Mutating a minibinder against a Phenylobacterium polyketide cyclase

Target, the polyketide cyclase: MVILDAERDVRTPVGAVWRALVDYPRYPKWTGAAILQQDPDRPGELVYRIRVRTPGRTERAWSFPGRETTREPLRAIGWRFGMGFVYGLDIGFETSARGGVTHVRHFVRITGLVAVLRPALLRRIFGPVVETMLSDLEAEARRRQRRGA

Starting binder: NPEEEEKYVKILQKISYAKFFFLLFAVVKYLKKNPKKINKKKKEDILDALFFAFMAQQNWISDLKRKLRKKEKKEKQ

In silico complex, binder last:
């Protein structure tokens, strides 16, 4: 198993952070680190997409189909992508409120044969995604706070 | 025929997974038989190429599935 996580204290109420996390249509507006897309005709189905540079090839997007698995309002949202023995992704955010400050943890957990055989590759690909996504969430939460959202 | 198109996507998915495992086992067998001919970096490059090829096939199947669903939606309108 490969685990990538990051944590940050965001000087924003948990409500603004949470509203950003559950607003799937707006994800492309506040983050370029990864795309989380909901199928409008099948709302239980999601796709997680990242851009991956392959040596000697044009940059490609990798798409991971999955579904939301965890929704604890104001505390946790999580998803599972992929299936079978080749790969599995558990992705999520955990939040805890302390007054006007929210502690946020973002994680990606990777299982399957690729995680056994090539853990360093996965850390290289997903590590920056986790860090950037957390920074982008902080900015979006502050934007929502300024607008009274 | 939407039902036949969904069966086709499922068959492609099964083939993609079978091909990946077949190639992985072939690579593992080769590496066990020739332990001194392949250094760590080359072993990693081979495995990465295999995984990248698998992901490219998965992306293509996903795109095909999405196109078929859009066609079905338009035909029902």
């Amino acid at each position: 198993m490969v685990i990538l996580d990051a944590e940050r204290d965001v000087r924003t109420p948990v409500g603004a952070v949470w509203r950003a996390l559950v607003d799937y249509p707006r994800y492309p507006k506040w983050t370029g680190a990864a795309i989380l897309q909901q199928d409008p005709d099948r709302p239980g189905e999601l796709v997680y997409r990242i851009r991956v540079r392959t040596p000697g090839r044009t940059e490609r997007a990798w798409s991971f189909p999955g579904r939301e698995t965890t929704r604890e309002p104001l505390r946790a949202i999580g998803w599972r992508f992929g299936m079978g023995f080749v790969y599995g992704l558990d992705i999520g955010f955990e939040t805890s409120a302390r007054g006007g400050v929210t502690h946020v943890r973002h994680f990606v957990r990777i299982t399957g044969l690729v995680a056994v055989l090539r853990p360093a590759l996965l850390r290289r690909i997903f590590g920056p995604v986790v860090e950037t996504m957390l920074s982008d969430l902080e900015a979006e939460a502050r934007r929502r706070q300024r607008r009274g959202a | 025929n939407p039902e036949e198109e969904e069966k086709y996507v499922k068959i492609l998915q099964k083939i993609s997974y079978a091909k990946f495992f077949f190639l992985l086992f072939a690579v593992v067998k080769y590496l066990k038989k020739n332990p001194k001919k392949i250094n760590k970096k080359k072993k990693e490059d081979i495995l990465d190429a295999l995984f990248f090829a698998f992901m490219a096939q998965q992306n293509w199947i996903s795109d095909l599935k999405r196109k078929l669903r859009k066609k079905e939606k338009k035909e029902k309108q």

All structures here are predicted, and each verdict on binding is computed from their interfaces rather than measured.

The first mutant is F21I+F54A+R69F. In the starting binder, the current lead, F21 rests on target F85, V86 and L113, F54 lies against target V86 and Y87, and R69 forms salt bridges with target D39 and E45. The combination is predicted to diminish binding greatly, and no reliable placement emerges. Losing aromatic surface and charge pairing together may be too much, though the costs cannot be separated.

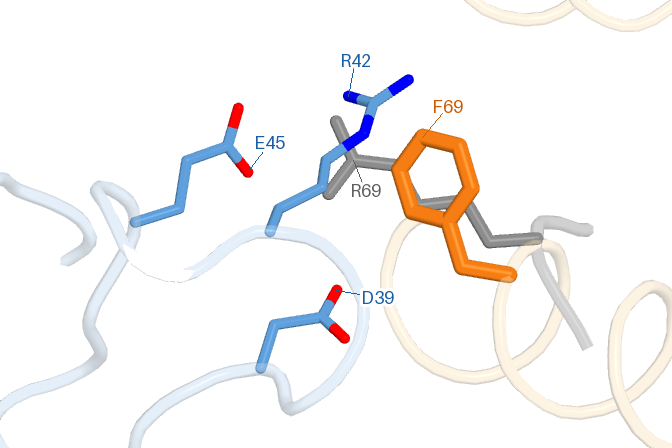
R69F near target D39, R42 and E45, with the old side chain gray, the new one orange and target residues blue. The close-ups each come from a single predicted structure, whose polar contacts are dashed; the text counts only contacts that most of the models share.

F51W enlarges a binder residue on helix 2 that touches target W62 and V114. This alone is predicted to diminish binding sharply. The tryptophan keeps V114 and reaches target L121 and L122, but leaves W62. Its larger ring probably cannot settle where phenylalanine sits.

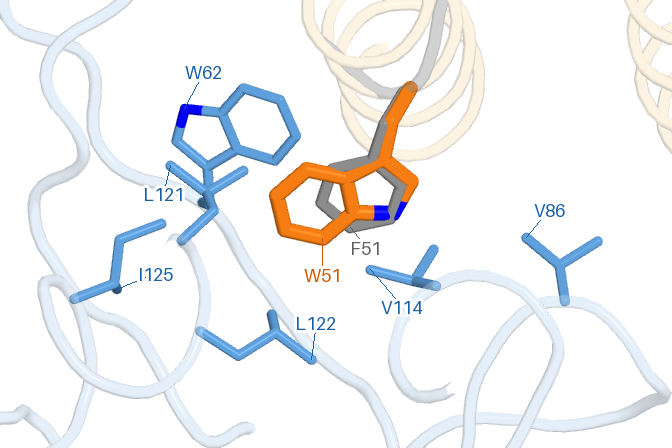
F51W among target W62, V114, L121 and L122.

L24I+F51M+F54Y alters the binder's contacts with target L117 (from L24), W62 and V114 (from F51), and V86 and Y87 (from F54). It is predicted to diminish binding severely. The complex is too uncertain to show new contacts or explain why such conservative mutations fare this way.

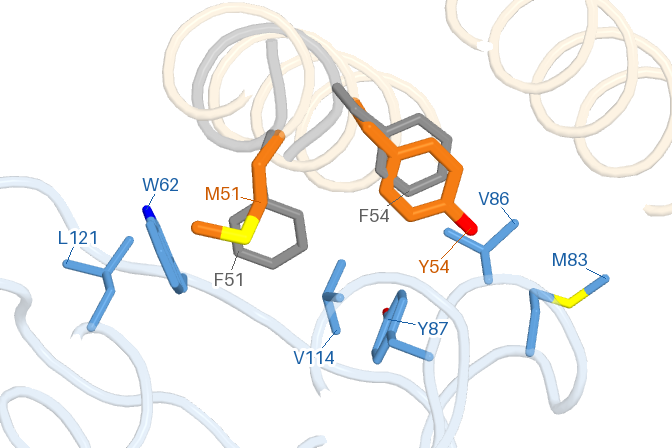
F51M and F54Y near target W62, V86, Y87 and V114.

In F20G+L24Y+F52M, the original F20 touches target V86, L24 touches L117, and F52 spans target V52, T54, W62 and L121. Together they are predicted to diminish binding greatly. Glycine makes no lasting contact, tyrosine reaches target L117 and R118, and methionine loses T54. Binder E44 and D48 also stop lying against R118, suggesting that the helices sit less snugly.

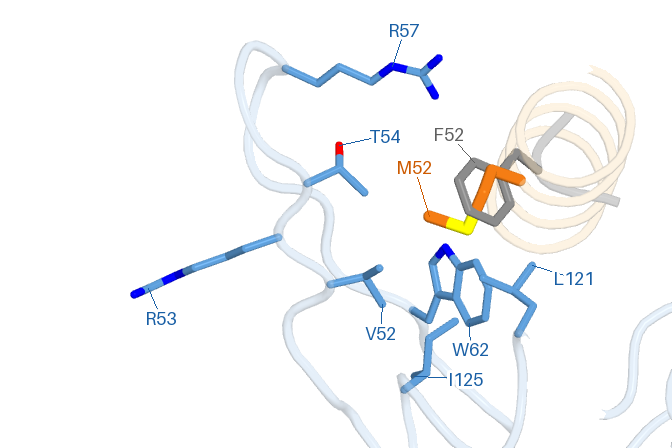
F52M beside target V52, T54, W62 and L121.

D48N removes the charge from a binder residue that lies against target R118 and L121 and forms a salt bridge with R118. The mutation is predicted to diminish binding drastically, leaving no trustworthy arrangement. Asparagine is nearly the size of aspartate, so the charge pair is the likely loss.

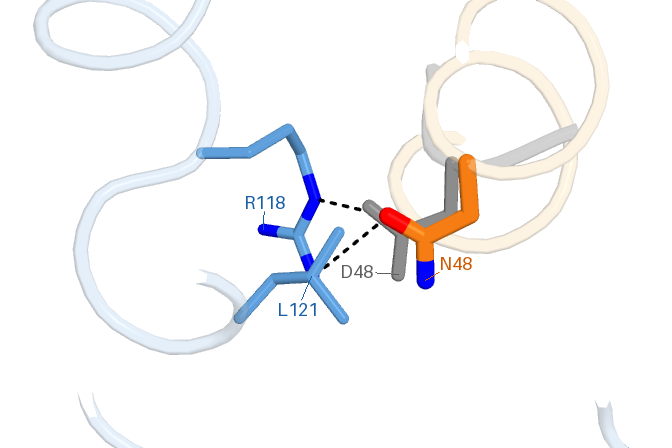
D48N beside target R118 and L121.

Next is L47Y+F52I+M55Q. Binder L47 touches target L117 and R118, F52 covers the patch around target V52 and W62, and M55 sits against target W62, F64 and Y87. This set is predicted to diminish binding. Tyrosine keeps leucine's partners, while isoleucine only grazes target T54 and W62. Glutamine hydrogen-bonds to the target S63 backbone and trades Y87 for M83. The new bond may not repay the reduced nonpolar contact.

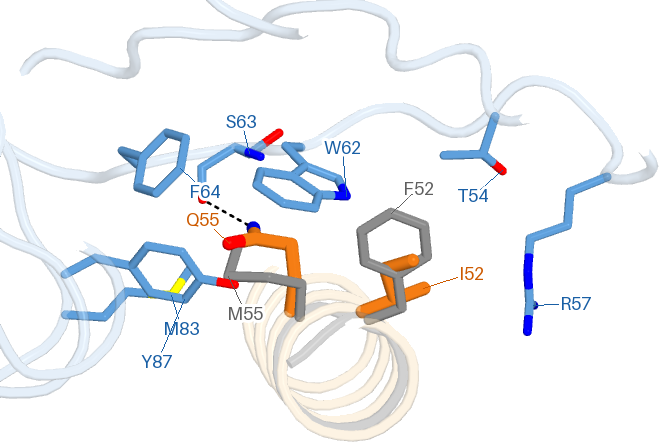
M55Q and F52I near target T54, W62, S63, F64 and Y87.

L47G+F51Y+M55F changes successive turns of binder helix 2, which meet target L117 and R118, then W62 and V114, then W62, F64 and Y87. The mutant is predicted to diminish binding greatly and has no dependable docked position. Glycine may loosen the helix, and tyrosine brings a hydroxyl to a greasy site, but no single mutation can be blamed.

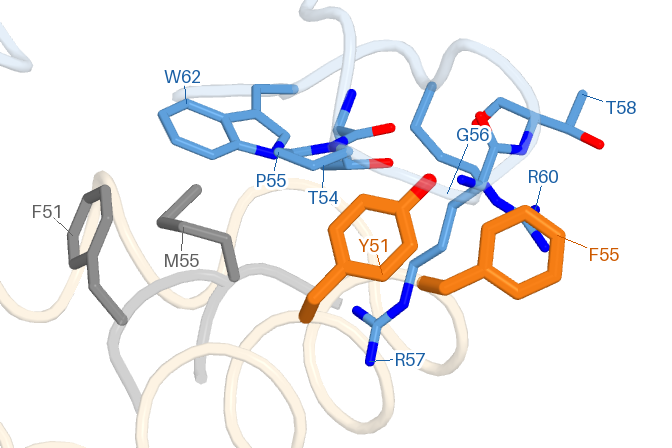
F51Y and M55F, overlaid on the lead's pose, near target T54, R57, R60 and W62.

L24I+L47F+M55K replaces both binder leucines that touch target L117, along with the methionine among target W62, F64 and Y87. It is predicted to diminish binding. Isoleucine merely brushes target L113, while phenylalanine adds target V114. Lysine keeps the aromatic neighbors and hydrogen-bonds to target Y87 and the S63 backbone, though binder N59 loses its own bond to that backbone. Burying a charge among rings could be part of the cost.

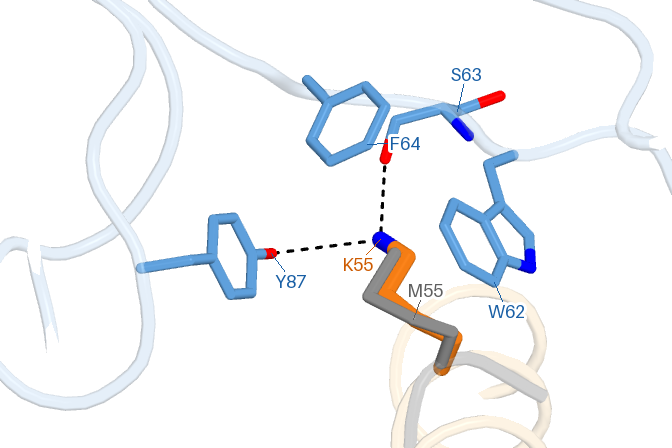
M55K among target W62, S63, F64 and Y87.

F51R+F54M+N59Q swaps the binder rings facing target W62, V114, V86 and Y87, and lengthens N59, which hydrogen-bonds to the backbone of target A61 and S63. These mutations are predicted to diminish binding steeply, and the model cannot place the binder with confidence. Arginine plausibly suits a nonpolar site poorly, especially near target R118, but it is not tested alone.

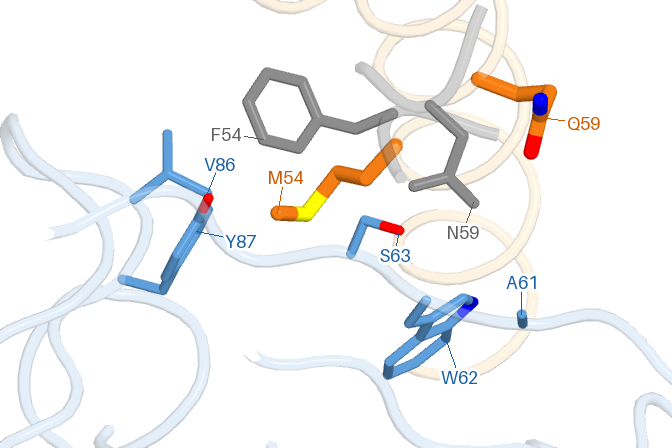
N59Q and F54M, overlaid on the lead's pose, near target A61, S63, V86 and Y87.

E44F puts a ring in place of a binder glutamate that lies along target R118 and pairs with its charge. The swap is predicted to diminish binding. Phenylalanine still touches R118, but the salt bridge is gone, so contact alone seems a poor substitute.

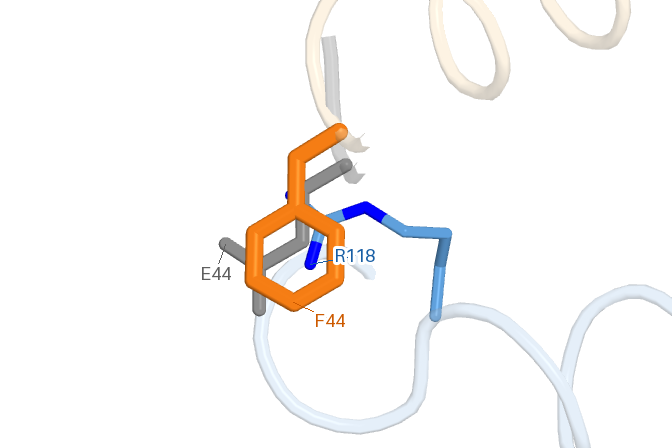
E44F beside target R118.

F51I places a smaller, branched side chain at the binder position facing target W62 and V114. It is predicted to boost binding and becomes the current lead. Isoleucine retains both partners and adds target R118, although binder N59 loses its bond to the S63 backbone. Given the tryptophan result, a compact hydrophobic residue probably lets the helix seat better here.

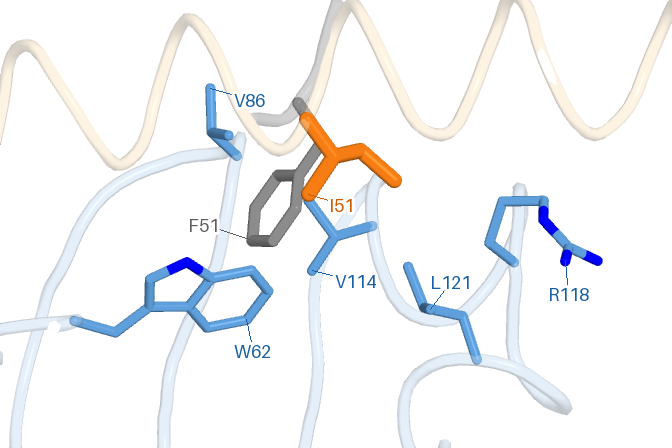
F51I among target W62, V114 and R118.

On this new lead, E44D shortens the binder acid paired with target R118. Predicted binding is essentially unchanged, and the lead keeps E44. Aspartate preserves the salt bridge, suggesting that charge matters more than length at this position.

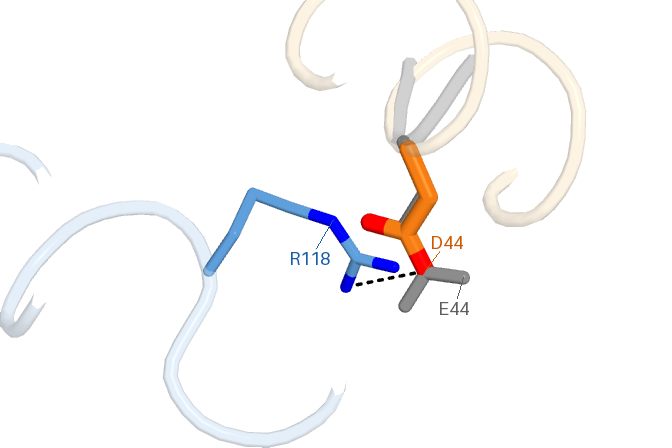
E44D beside target R118.

D48E lengthens the binder's other acid at target R118, the one that also touches L121. This is predicted to diminish binding greatly, with no credible complex to inspect. Taken with D48N, it implies that position 48 needs both the negative charge and aspartate's short reach.

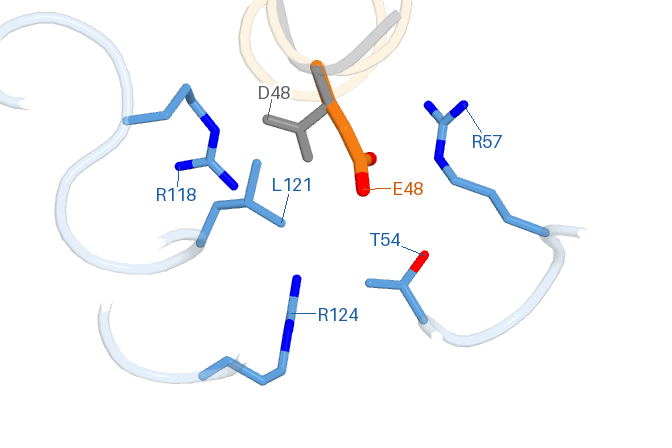
D48E, overlaid on the lead's pose, near target R118, L121 and R124.

I51F+F52T+R69E acts on binder I51, which touches target W62, V114 and R118; F52, now against target V52, R57, R60, W62 and L121; and R69, paired with target D39 and E45. The trio is predicted to diminish binding sharply. The restored F51 shifts toward target V86, Y87 and L113, threonine keeps only target R60, and glutamate pairs with target R42 instead. Positions 51 and 52 both leave W62, which may outweigh the new contacts.

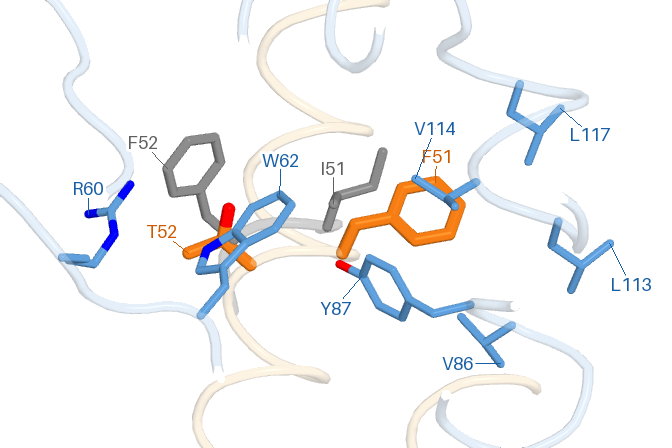
I51F and F52T near target R60, W62, V86, Y87 and V114.

In F20L+D45F+K65R, binder F20 starts against target V86, D45 just grazes target R57, and K65 forms a salt bridge with target E45. The mutant is predicted to diminish binding by a wide margin. Leucine still touches V86, phenylalanine finds no stable partner, and arginine sits near the like-charged target R42 without the bridge. Worse electrostatics may contribute, though these contacts hardly explain so large a drop.

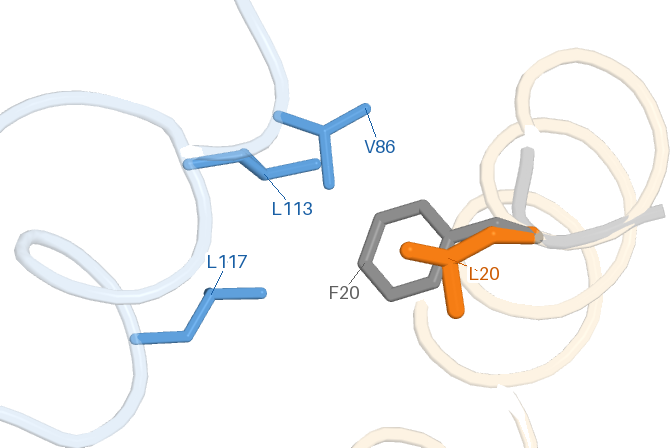
F20L near target V86, L113 and L117.

K19S+M55F+A56D changes binder K19 and A56, neither in regular contact with the target, and M55, which in the lead touches target W62 and F64. The combination is predicted to boost binding and takes over as the current lead. Serine stays clear of the target. Phenylalanine fills the space among target W62, F64, Y87 and V114, while aspartate forms a salt bridge with target R60 and a hydrogen bond with W62. Binder I51 trades W62 for target L121, and F52 gains target I125. Fuller packing and the new polar links could both help, and their shares are unknown. M55F also appeared in the unfavorable L47G+F51Y+M55F, so its neighbors may matter.

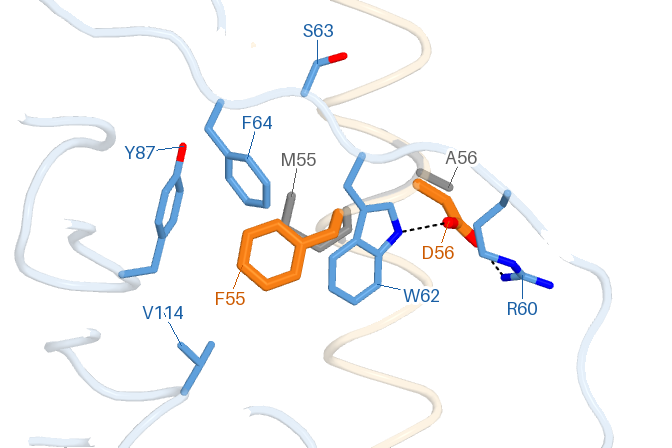
M55F and A56D among target R60, W62, F64, Y87 and V114.

F52I trims a binder ring that now spans target V52, T54, R57, R60, W62, L121 and I125. Binding is predicted to stay about level, and the lead retains F52. Isoleucine holds only R57, R60 and W62, but binder D48 gains a salt bridge with target R124 and D56 settles against R60, perhaps compensating.

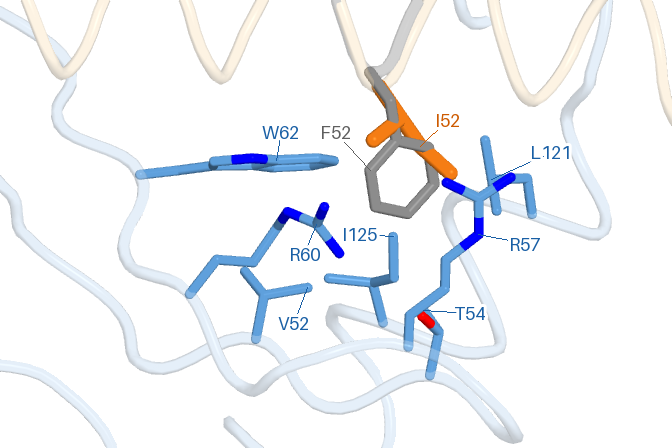
F52I near target V52, R57, R60, W62 and L121.

L47D+F54N+F55V replaces binder L47, on target L117 and R118; F54, on target V86 and Y87; and F55, among target W62, F64, Y87 and V114. It is predicted to diminish binding, so the lead stands. Aspartate loses L117, asparagine hydrogen-bonds to Y87 but loses V86, and valine no longer reaches F64 or V114. Binder N59 also loses bonds to target R49 and the A61 backbone. A thinner hydrophobic core is the likely cause.

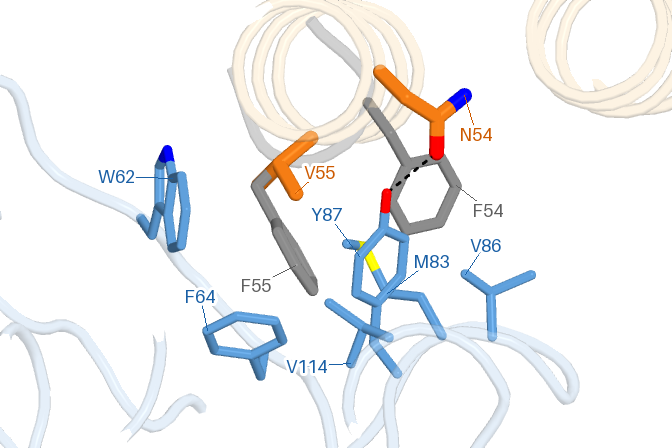
F55V and F54N near target W62, F64, V86, Y87 and V114.

The best design overall carries K19S+F51I+M55F+A56D. Its modelled interface is confident, and these mutations together are predicted to boost binding greatly over the start.

Final binder: NPEEEEKYVKILQKISYASFFFLLFAVVKYLKKNPKKINKKKKEDILDALIFAFFDQQNWISDLKRKLRKKEKKEKQ

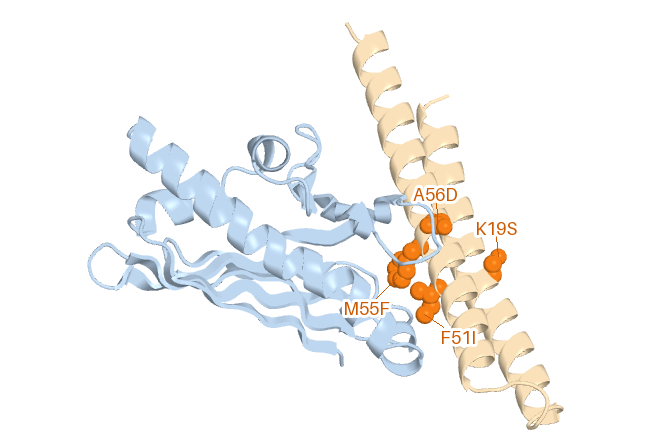
The final complex, with the target pale blue, the binder pale orange and side chains that differ from the start as orange spheres.

The predictions favor a hydrophobic core bordered by matched charges. On binder helix 1, Y17, F20, F21 and L24 cover target F85, V86, L113 and L117. On helix 2, L47 and F54 extend that surface, compact isoleucine at 51 faces target V114, and phenylalanine at 55 sits among target W62, F64 and Y87. Position 52 accepts phenylalanine or, in the final background, isoleucine.

Around this core, target R118 favors aspartate specifically at binder 48 and either acid at 44. The best design also pairs D56 with target R60 and D63 with target R49, uses N59 to hydrogen-bond to the target strand at A61 and S63, and sets K65 and R69 against the acidic patch of target D39 and E45.

The clearest things to avoid are tryptophan at 51, a neutral or longer residue at 48, and loss of the acid at 44. Glycine or polar replacements in the core and removal of the basic residues' salt bridges also look unfavorable, though that evidence comes only from combined mutations.